The target was the daunorubicin/doxorubicin resistance ATP-binding protein DrrA.

Target sequence: MTALSLSQVSYQYPDTDLPVVKDVTLQISNGMRFGLFGPNGAGKTTLMSLMTGILTPQKGEIKINDITPSDTMKYRRQFGYVPQDFAFYPELTPAENLEFFGAWLGLDDKQIKQQTHHLLSRFGLWDVRNKAVSKFSGGMKRRVNIAIGVMNNPSVLFLDEPTTGVDVQSRIAITEFLLELSLQGTTLIYTSHQLKEAEALCDYIALIDDGKIIACNTLSHLLEKDHVATLEDLFLKLTGKDYRD

Starting minibinder sequence: MDKKYKFLFKVLKKIKNKKNKPLIFQFFLNSDIDFDFDEDDEDDEDFEEKVDEFVDKLEKHVDRFVKKRKKR

In silico complex, binder last:
Amino acid sequence: MTALSLSQVSYQYPDTDLPVVKDVTLQISNGMRFGLFGPNGAGKTTLMSLMTGILTPQKGEIKINDITPSDTMKYRRQFGYVPQDFAFYPELTPAENLEFFGAWLGLDDKQIKQQTHHLLSRFGLWDVRNKAVSKFSGGMKRRVNIAIGVMNNPSVLFLDEPTTGVDVQSRIAITEFLLELSLQGTTLIYTSHQLKEAEALCDYIALIDDGKIIACNTLSHLLEKDHVATLEDLFLKLTGKDYRD
Amino acid sequence: MDKKYKFLFKVLKKIKNKKNKPLIFQFFLNSDIDFDFDEDDEDDEDFEEKVDEFVDKLEKHVDRFVKKRKKR
């Protein structure tokens, strides 16, 4: 079954000469760990904005679980979003942040209490649940950021560079949690400019350059087909350009 | 300009605590905003009123949690 489909999707910002996203078609199966990789400026952010429904495609269509973005409330309830930049109140505790977002999402007090306990326990943050997030390490802050994104138990989770800039132990904890979600049926959709994350996080990879998908398959198939050892080498082979983080 | 993007941009300009744009984006994605505004009408007041209502709702939500914390 398809969790996310894009069919011939294009988008051009007002007052620009060329589309930023150019005829993109993608199919992402339920429970898949999918990674969208490309250099900065390749169209990843615009494509993410289209997938989350902030931008409307000028051509093509997008669906999450066969729901279109025109049914806004139903569409939004299909997914959670984990931005690269921290999206929490640093002066609040992790528990207070989760309660804040849970209430905003319309969860009742029982749901909020249960989910907060679950997520903080799973991320090893329960013992510091009463300490302001401003005093947390970067890795602890990243875990709070992810916890907010999954507060509503979404079937699809969008993540923008979820392990960038964290210590080894936090990266392991985050990776293990995301793998657990995937095994429980959550579809994970990563965007990143760091190709090294592909092996740790993803079953299925798309490379994007200049608004176009230039390769899309499992990691092993992509490397074997073109006889390259790394995605950096594949990018160079397909585009004639060095990949730049 | 897309209606949702224009709305978000106006919210970001009006919010008192502007330090965390990803936070405001997160709230926007999790809101139930009616985007059937008629942008071609001369009545810009309806669009601006909805922007003001969202900002007010969000700031009241923040205030509720600040007051709750202070009582602890």
């Amino acid at each position: 079954m398809t969790a996310l489909s894009l069919s011939q999707v294009s988008y051009q910002y007002p007052d620009t000469d060329l589309p930023v996203v150019k005829d993109v078609t993608l199919q992402i199966s339920n429970g898949m760990r999918f990674g969208l990789f490309g250099p900065n400026g390749a169209g990843k952010t615009t494509l993410m904005s289209l997938m989350t429904g902030i931008l409307t495609p000028q051509k093509g269509e997008i669906k999450i679980n066969d729901i279109t973005p025109s049914d806004t409330m139903k569409y939004r309830r299909q997914f959670g979003y984990v931005p690269q930049d921290f999206a929490f109140y640093p002066e609040l505790t992790p528990a207070e942040n989760l309660e804040f977002f849970g209430a905003w999402l319309g969860l009742d007090d029982k749901q909020i209490k249960q989910q907060t306990h679950h997520l903080l326990s799973r991320f090893g943050l329960w013992d510091v649940r009463n300490k302001a997030v401003s005093k947390f390490s970067g890795g602890m802050k990243r875990r709070v950021n992810i916890a907010i994104g999954v507060m509503n138990n979404p079937s699809v989770l969008f993540l923008d560079e979820p392990t960038t800039g964290v210590d080894v132990q936090s990266r392991i904890a985050i990776t293990e949690f995301l793998l657990e979600l995937s095994l429980q049926g959550t579809t994970l959709i990563y965007t990143s400019h760091q190709l090294k994350e592909a092996e740790a996080l993803c079953d299925y990879i798309a490379l994007i350059d200049d608004g176009k998908i230039i390769a899309c398959n499992t990691l092993s198939h992509l490397l074997e087909k073109d006889h390259v050892a790394t995605l950096e080498d594949l990018f160079l082979k397909l585009t004639g350009k060095d990949y730049r983080d | 300009m897309d209606k949702k993007y224009k709305f978000l941009f106006k919210v970001l300009k009006k919010i008192k605590n502007k330090k965390n744009k990803p936070l405001i984006f997160q709230f926007f994605l999790n809101s139930d905003i009616d985007f059937d505004f008629d942008e071609d009408d001369e009545d810009d007041e309806d669009f601006e009123e909805k922007v003001d209502e969202f900002v007010d709702k969000l700031e009241k939500h923040v205030d509720r949690f600040v007051k709750k914390r202070k009582k602890r």

All structures and effects on binding were computed, and none was tested by experiment.

## Mutant 1: Q26N/N30V

In the binder's second helix, Gln26 hydrogen-bonded to the backbone of target Tyr81 and contacted Phe101 and Ile148, while Asn30 lay against target Leu105. The mutant underperformed the starting design in silico. No reliable complex emerged, so any explanation was tentative, but asparagine may have been too short to reach the backbone as glutamine did.

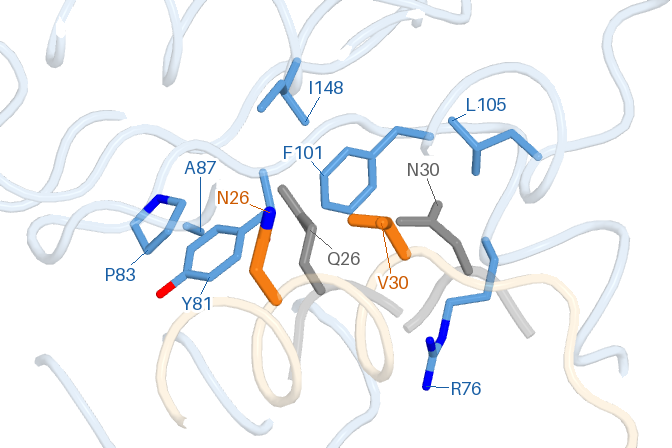
Q26N/N30V near target Tyr81, Phe101, Leu105 and Ile148, with old side chains gray, new ones orange and target residues blue. Dashes in these pictures mark polar contacts in a single prediction; a bond that most other predictions lack is treated as absent in the text.

## Mutant 2: L29D/R69Y

Binder Leu29, in the second helix, rested on target Ile54 and Tyr81. Arg69, in the third, formed a salt bridge with target Glu96, touched Leu92 and hydrogen-bonded to the Glu91 backbone. The pair was predicted to weaken binding, and the binder's placement became uncertain. Putting a charge on a nonpolar patch and removing a salt bridge were both plausible causes.

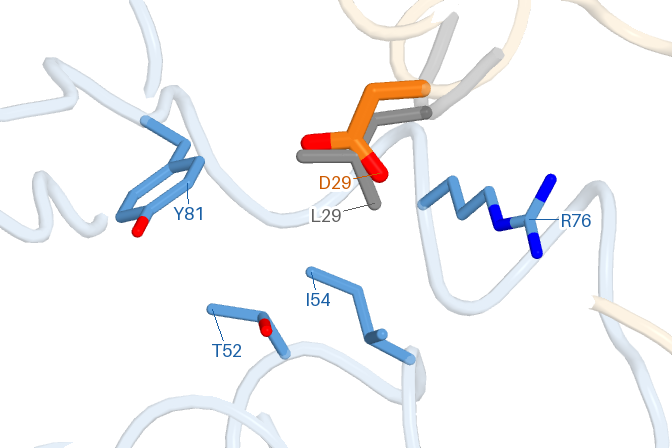
L29D near target Ile54 and Tyr81.

## Mutant 3: F27Y/S31Y

Phe27, in the binder's second helix, sat among target Tyr89, Phe100, Phe101 and Trp104, while loop residue Ser31 only grazed Trp104. This mutant came out behind in the prediction, without a dependable binding mode. The aromatic cluster may have offered no partner for an added hydroxyl, or a ring at position 31 may have crowded it.

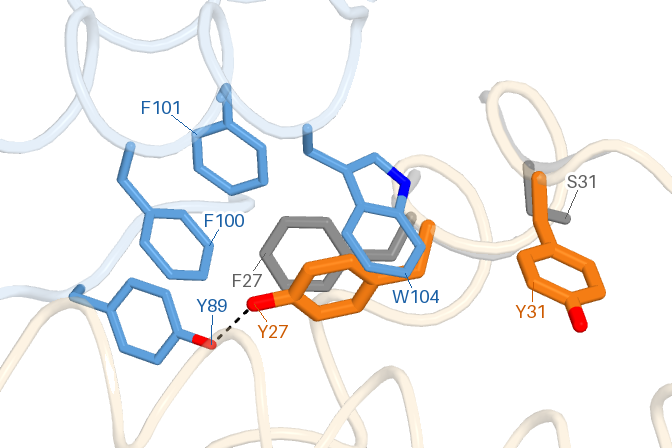
F27Y/S31Y near target Tyr89, Phe100, Phe101 and Trp104.

## Mutant 4: L29R/H61D

Binder Leu29 covered target Ile54 and Tyr81. Third-helix His61 contacted target Phe100, Ala103 and Trp104 and hydrogen-bonded to the Phe100 backbone. The mutations were predicted to be harmful, and the complex could not be modeled reliably. Both introduced charge against nonpolar surfaces, where shedding water was probably costly.

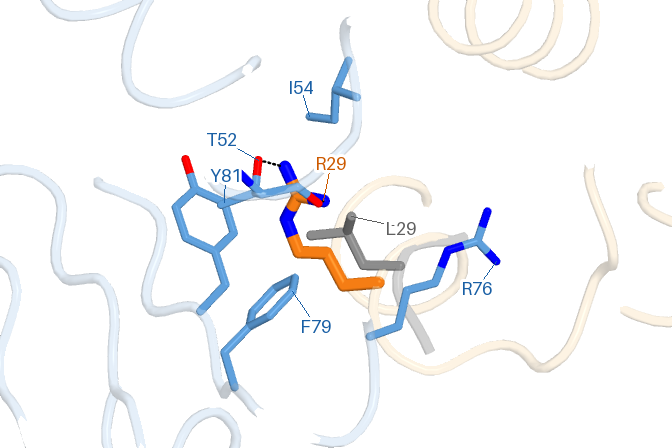
L29R near target Ile54, Phe79 and Tyr81.

## Mutant 5: L23Q/F65V

Leu23, in the binder's second helix, nestled against target Ala87, Phe88, Tyr89 and Phe101. Phe65, in the third, lay across target Glu99, Phe100 and Ala103. The mutant underperformed in silico and had no well-defined placement. A polar amide and a small valine may each have covered these surfaces less effectively.

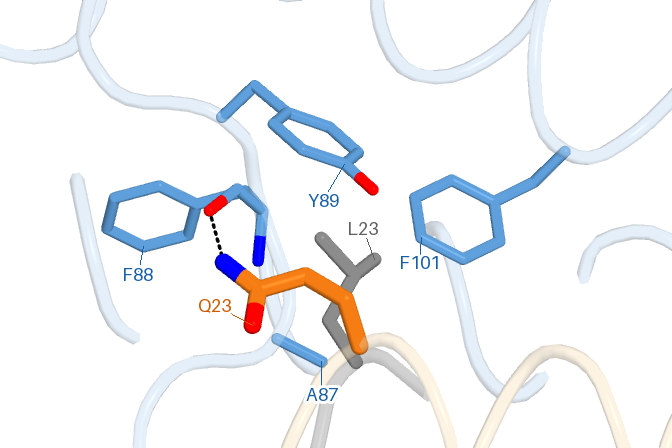
L23Q near target Ala87, Phe88, Tyr89 and Phe101.

## Mutant 6: Y5G/F65L

Tyr5, in the binder's first helix, touched target Leu55, and Phe65 contacted target Glu99, Phe100 and Ala103. The prediction put this pair behind the starting design, again with an uncertain complex. Glycine removed a side chain and tends to destabilize helices, so the loss could not be assigned to Leu65.

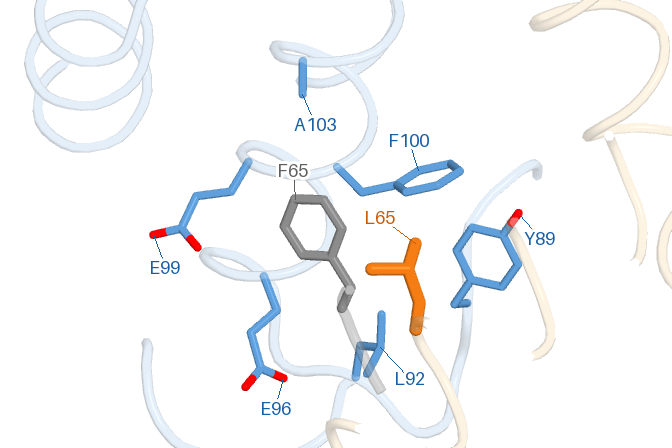
F65L near target Glu99, Phe100 and Ala103.

## Mutant 7: F27L/V62Y

Binder Phe27 occupied the cluster of target Tyr89, Phe100, Phe101 and Trp104, and third-helix Val62 bordered Tyr89 and Phe100. The mutant was predicted to strengthen binding greatly and became the current lead.

Leu27 gave up Tyr89 but kept the other rings and its backbone hydrogen bond to Trp104. Tyr62 retained valine's contacts and added a hydrogen bond to target Glu91. The smaller leucine may have made room for the tyrosine, although neither mutation was tested alone. Elsewhere, binder Tyr5 gained a hydrogen bond to target Ser49, while binder Asp2 lost its hydrogen bonding to target Thr56.

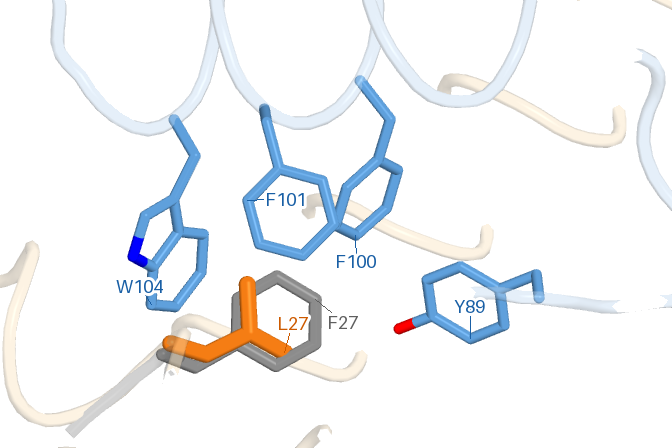
F27L near target Tyr89, Phe100, Phe101 and Trp104.

## Mutant 8: Q26Y/D34E

Binder Gln26 hydrogen-bonded to the target's Tyr81 backbone, and loop residue Asp34 to target Thr72. The mutant came out far behind the current lead in the prediction.

Tyr26 contacted target Tyr81, Phe101 and Ile148 but bonded to the Ile148 backbone instead, and Glu34 moved onto target Met73. Binder Ile33 also lost its backbone bond to target Arg76. The longer side chains probably disturbed a hydrogen-bonding geometry that the original residues fitted.

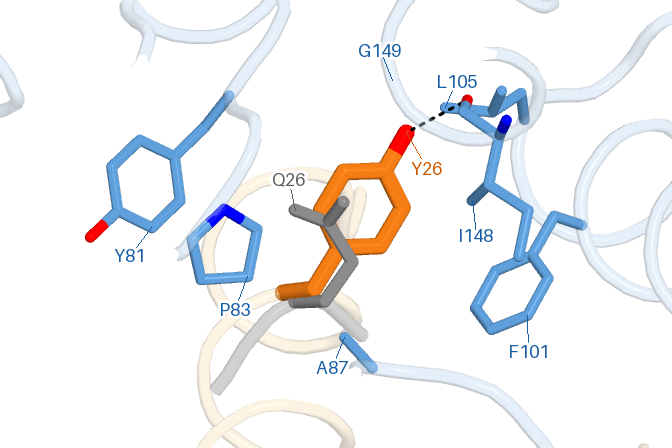
Q26Y near target Tyr81, Phe101 and Ile148.

## Mutant 9: Y5L/K19I

Binder Tyr5 hydrogen-bonded to target Ser49, whereas loop residue Lys19 had no persistent contact. The pair outperformed the current lead in silico and replaced it, with F27L/V62Y retained.

Leu5 settled on target Leu55, Ile19 reached target Tyr89, and binder Ser31 gained a hydrogen bond to target Arg76. The new hydrophobic packing apparently outweighed the lost Ser49 bond, though each mutation's share was unknown.

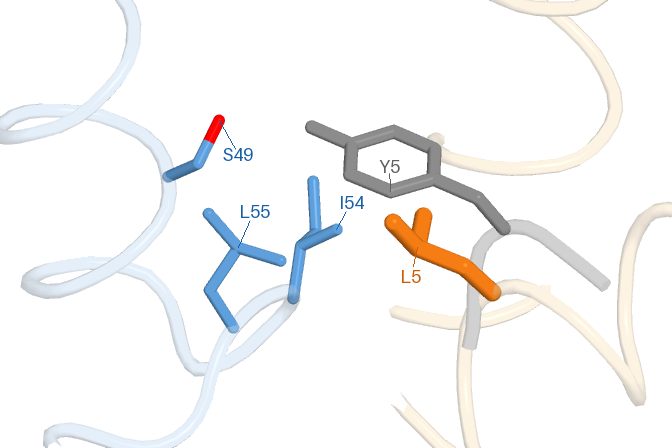
Y5L near target Ser49, Ile54 and Leu55.

## Mutant 10: F28L/L58A

Phe28, in the binder's second helix, lay along target Arg76 and bonded to it through the backbone. Third-helix Leu58 touched target Trp104. These mutations were predicted to be harmful.

Leu28 kept the backbone bond but no longer packed against Arg76, while Ala58 still reached Trp104. Despite contacts gained elsewhere, the smaller side chains probably buried less surface, and a possible cation–π interaction with the arginine was removed.

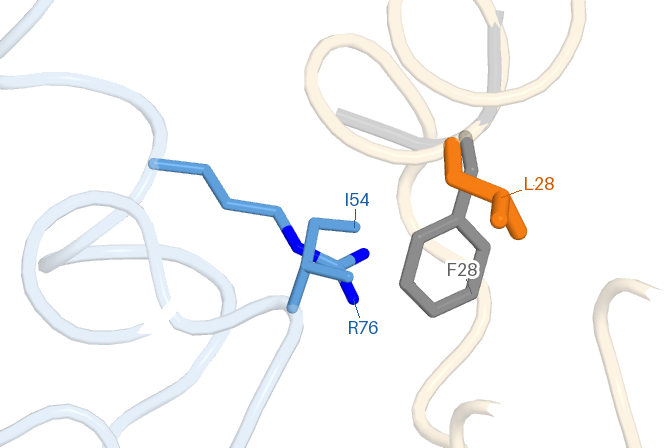
F28L near target Ile54 and Arg76.

## Mutant 11: N20L/Y62L

Binder loop residue Asn20 hydrogen-bonded to the backbone of target Phe86. Tyr62 contacted target Tyr89 and Phe100 and hydrogen-bonded to Glu91. Binding was predicted to weaken sharply.

Leu20 touched target Pro90, and Leu62 stayed on Tyr89 and Phe100, but neither side chain could form a hydrogen bond. Nonpolar contact seemingly could not replace these polar anchors.

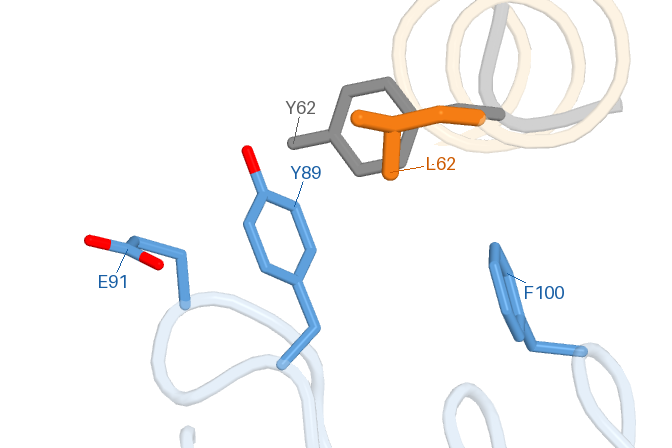
Y62L near target Tyr89, Glu91 and Phe100.

## Mutant 12: S31G/R69Y

Binder Ser31 hydrogen-bonded to target Arg76 and touched Trp104, while Arg69 engaged target Glu96 and the Glu91 backbone. The mutant underperformed the current lead in silico.

Gly31 made only glancing contacts. Tyr69 lay on target Leu92 and Glu96 and hydrogen-bonded to Glu99, but lacked the salt bridge. Together with mutant 2, this suggested that the acidic patch preferred a positive charge, although both mutants carried a second change.

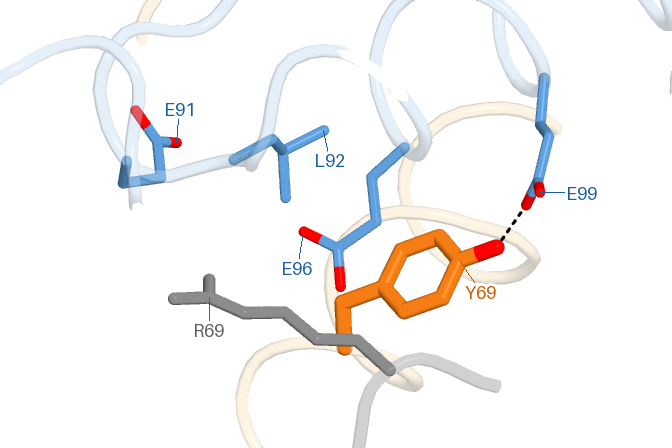
R69Y near target Glu91, Leu92, Glu96 and Glu99.

## Mutant 13: L58V/F65M

Binder Leu58 touched target Trp104, and Phe65 rested on target Glu99 and Phe100. The pair was predicted to be harmless but brought no clear gain, so it was not carried forward.

Val58 maintained the Trp104 contact, and Met65 kept phenylalanine's partners while extending to target Glu96. A ring thus appeared dispensable at position 65, perhaps because methionine offered a reach that the valine and leucine tried earlier lacked.

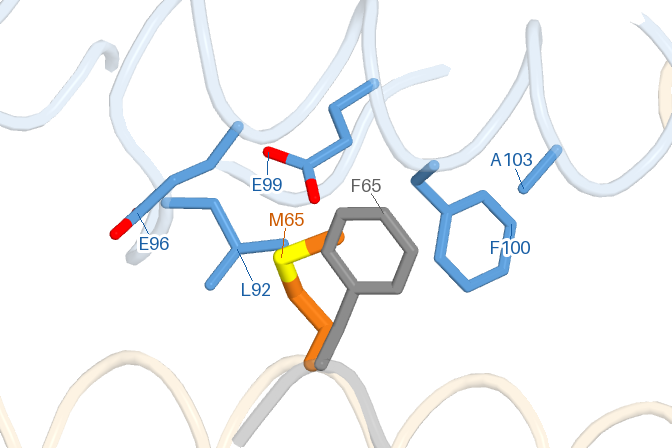
F65M near target Glu96, Glu99 and Phe100.

## Mutant 14: H61E/Y62F

Binder His61 hydrogen-bonded to the target's Phe100 backbone and contacted Ala103 and Trp104, while Tyr62 bonded to target Glu91. In the prediction, the mutant fell behind the current lead.

Glu61 remained against Phe100 and Trp104 but lost the backbone bond and Ala103, and Phe62 touched only target Tyr89. A carboxylate cannot donate to a backbone carbonyl, and phenylalanine lacks tyrosine's hydroxyl, so missing donors were a likely cause, consistent with the mutants carrying H61D and Y62L.

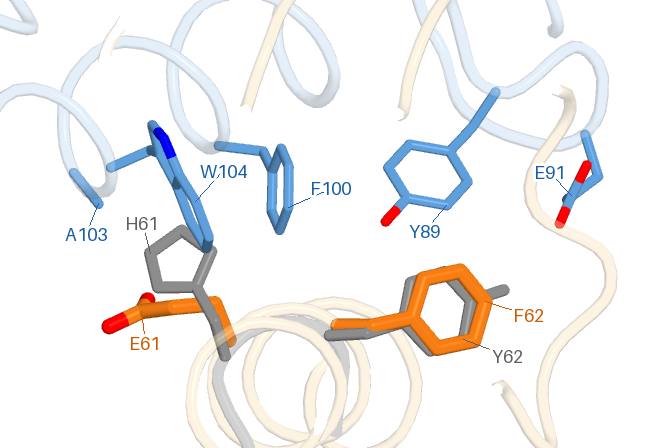
H61E/Y62F near target Tyr89, Glu91, Phe100, Ala103 and Trp104.

## Mutant 15: L27K/D32Q

Binder Leu27 sat among target Phe100, Phe101 and Trp104, and loop residue Asp32 touched target Met73. The mutations were predicted to be very harmful.

Both new residues kept the same partners, so their contacts alone did not explain the result. Burying lysine's charge among aromatic rings was a plausible cost. Binder Ile19 also lost target Tyr89, and binder Phe28 no longer packed against target Arg76.

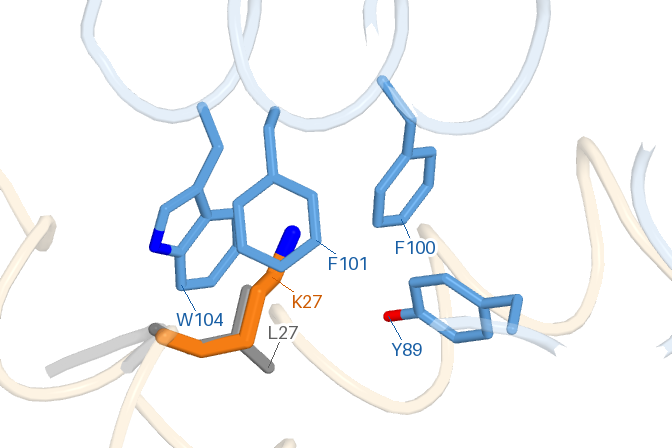
L27K near target Phe100, Phe101 and Trp104.

## Final design and target preferences

The best design was mutant 9, which carried Y5L/K19I/F27L/V62Y. It far outperformed the starting design in silico, and its interface was modeled with confidence.

Final sequence: MDKKLKFLFKVLKKIKNKINKPLIFQLFLNSDIDFDFDEDDEDDEDFEEKVDEFVDKLEKHYDRFVKKRKKR

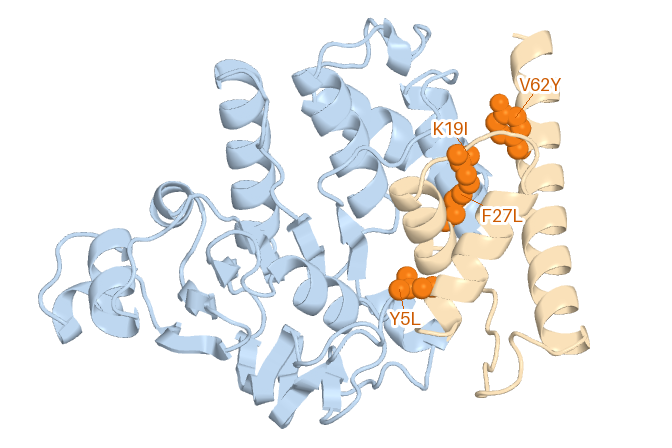
The whole final complex, with the target pale blue, the binder pale orange and side chains that differ from the start as orange spheres.

The predictions favored hydrophobic coverage of target Tyr89, Phe100, Phe101 and Trp104 by binder Ile19, Leu23 and Leu27, with leucine or valine at position 58 and phenylalanine or methionine at 65. Binder Leu5 and Leu29 extended that coverage to target Leu55 and to Ile54 and Tyr81, and Phe28 lay along target Arg76.

Around this core, the models favored well-placed polar side chains: binder Asn20, Gln26 and His61 for the target backbone, Ser31 for target Arg76, Asp34 for Thr72, Tyr62 for Glu91, and positively charged Arg69 for Glu96. Because mutations were always paired, these individual preferences remained inferences. The predictions argued against charge at binder positions 27, 29 and 61, added polarity at 23, a shorter or bulkier residue at 26, glycine at 5 or 31, and removal of the hydroxyl at 62.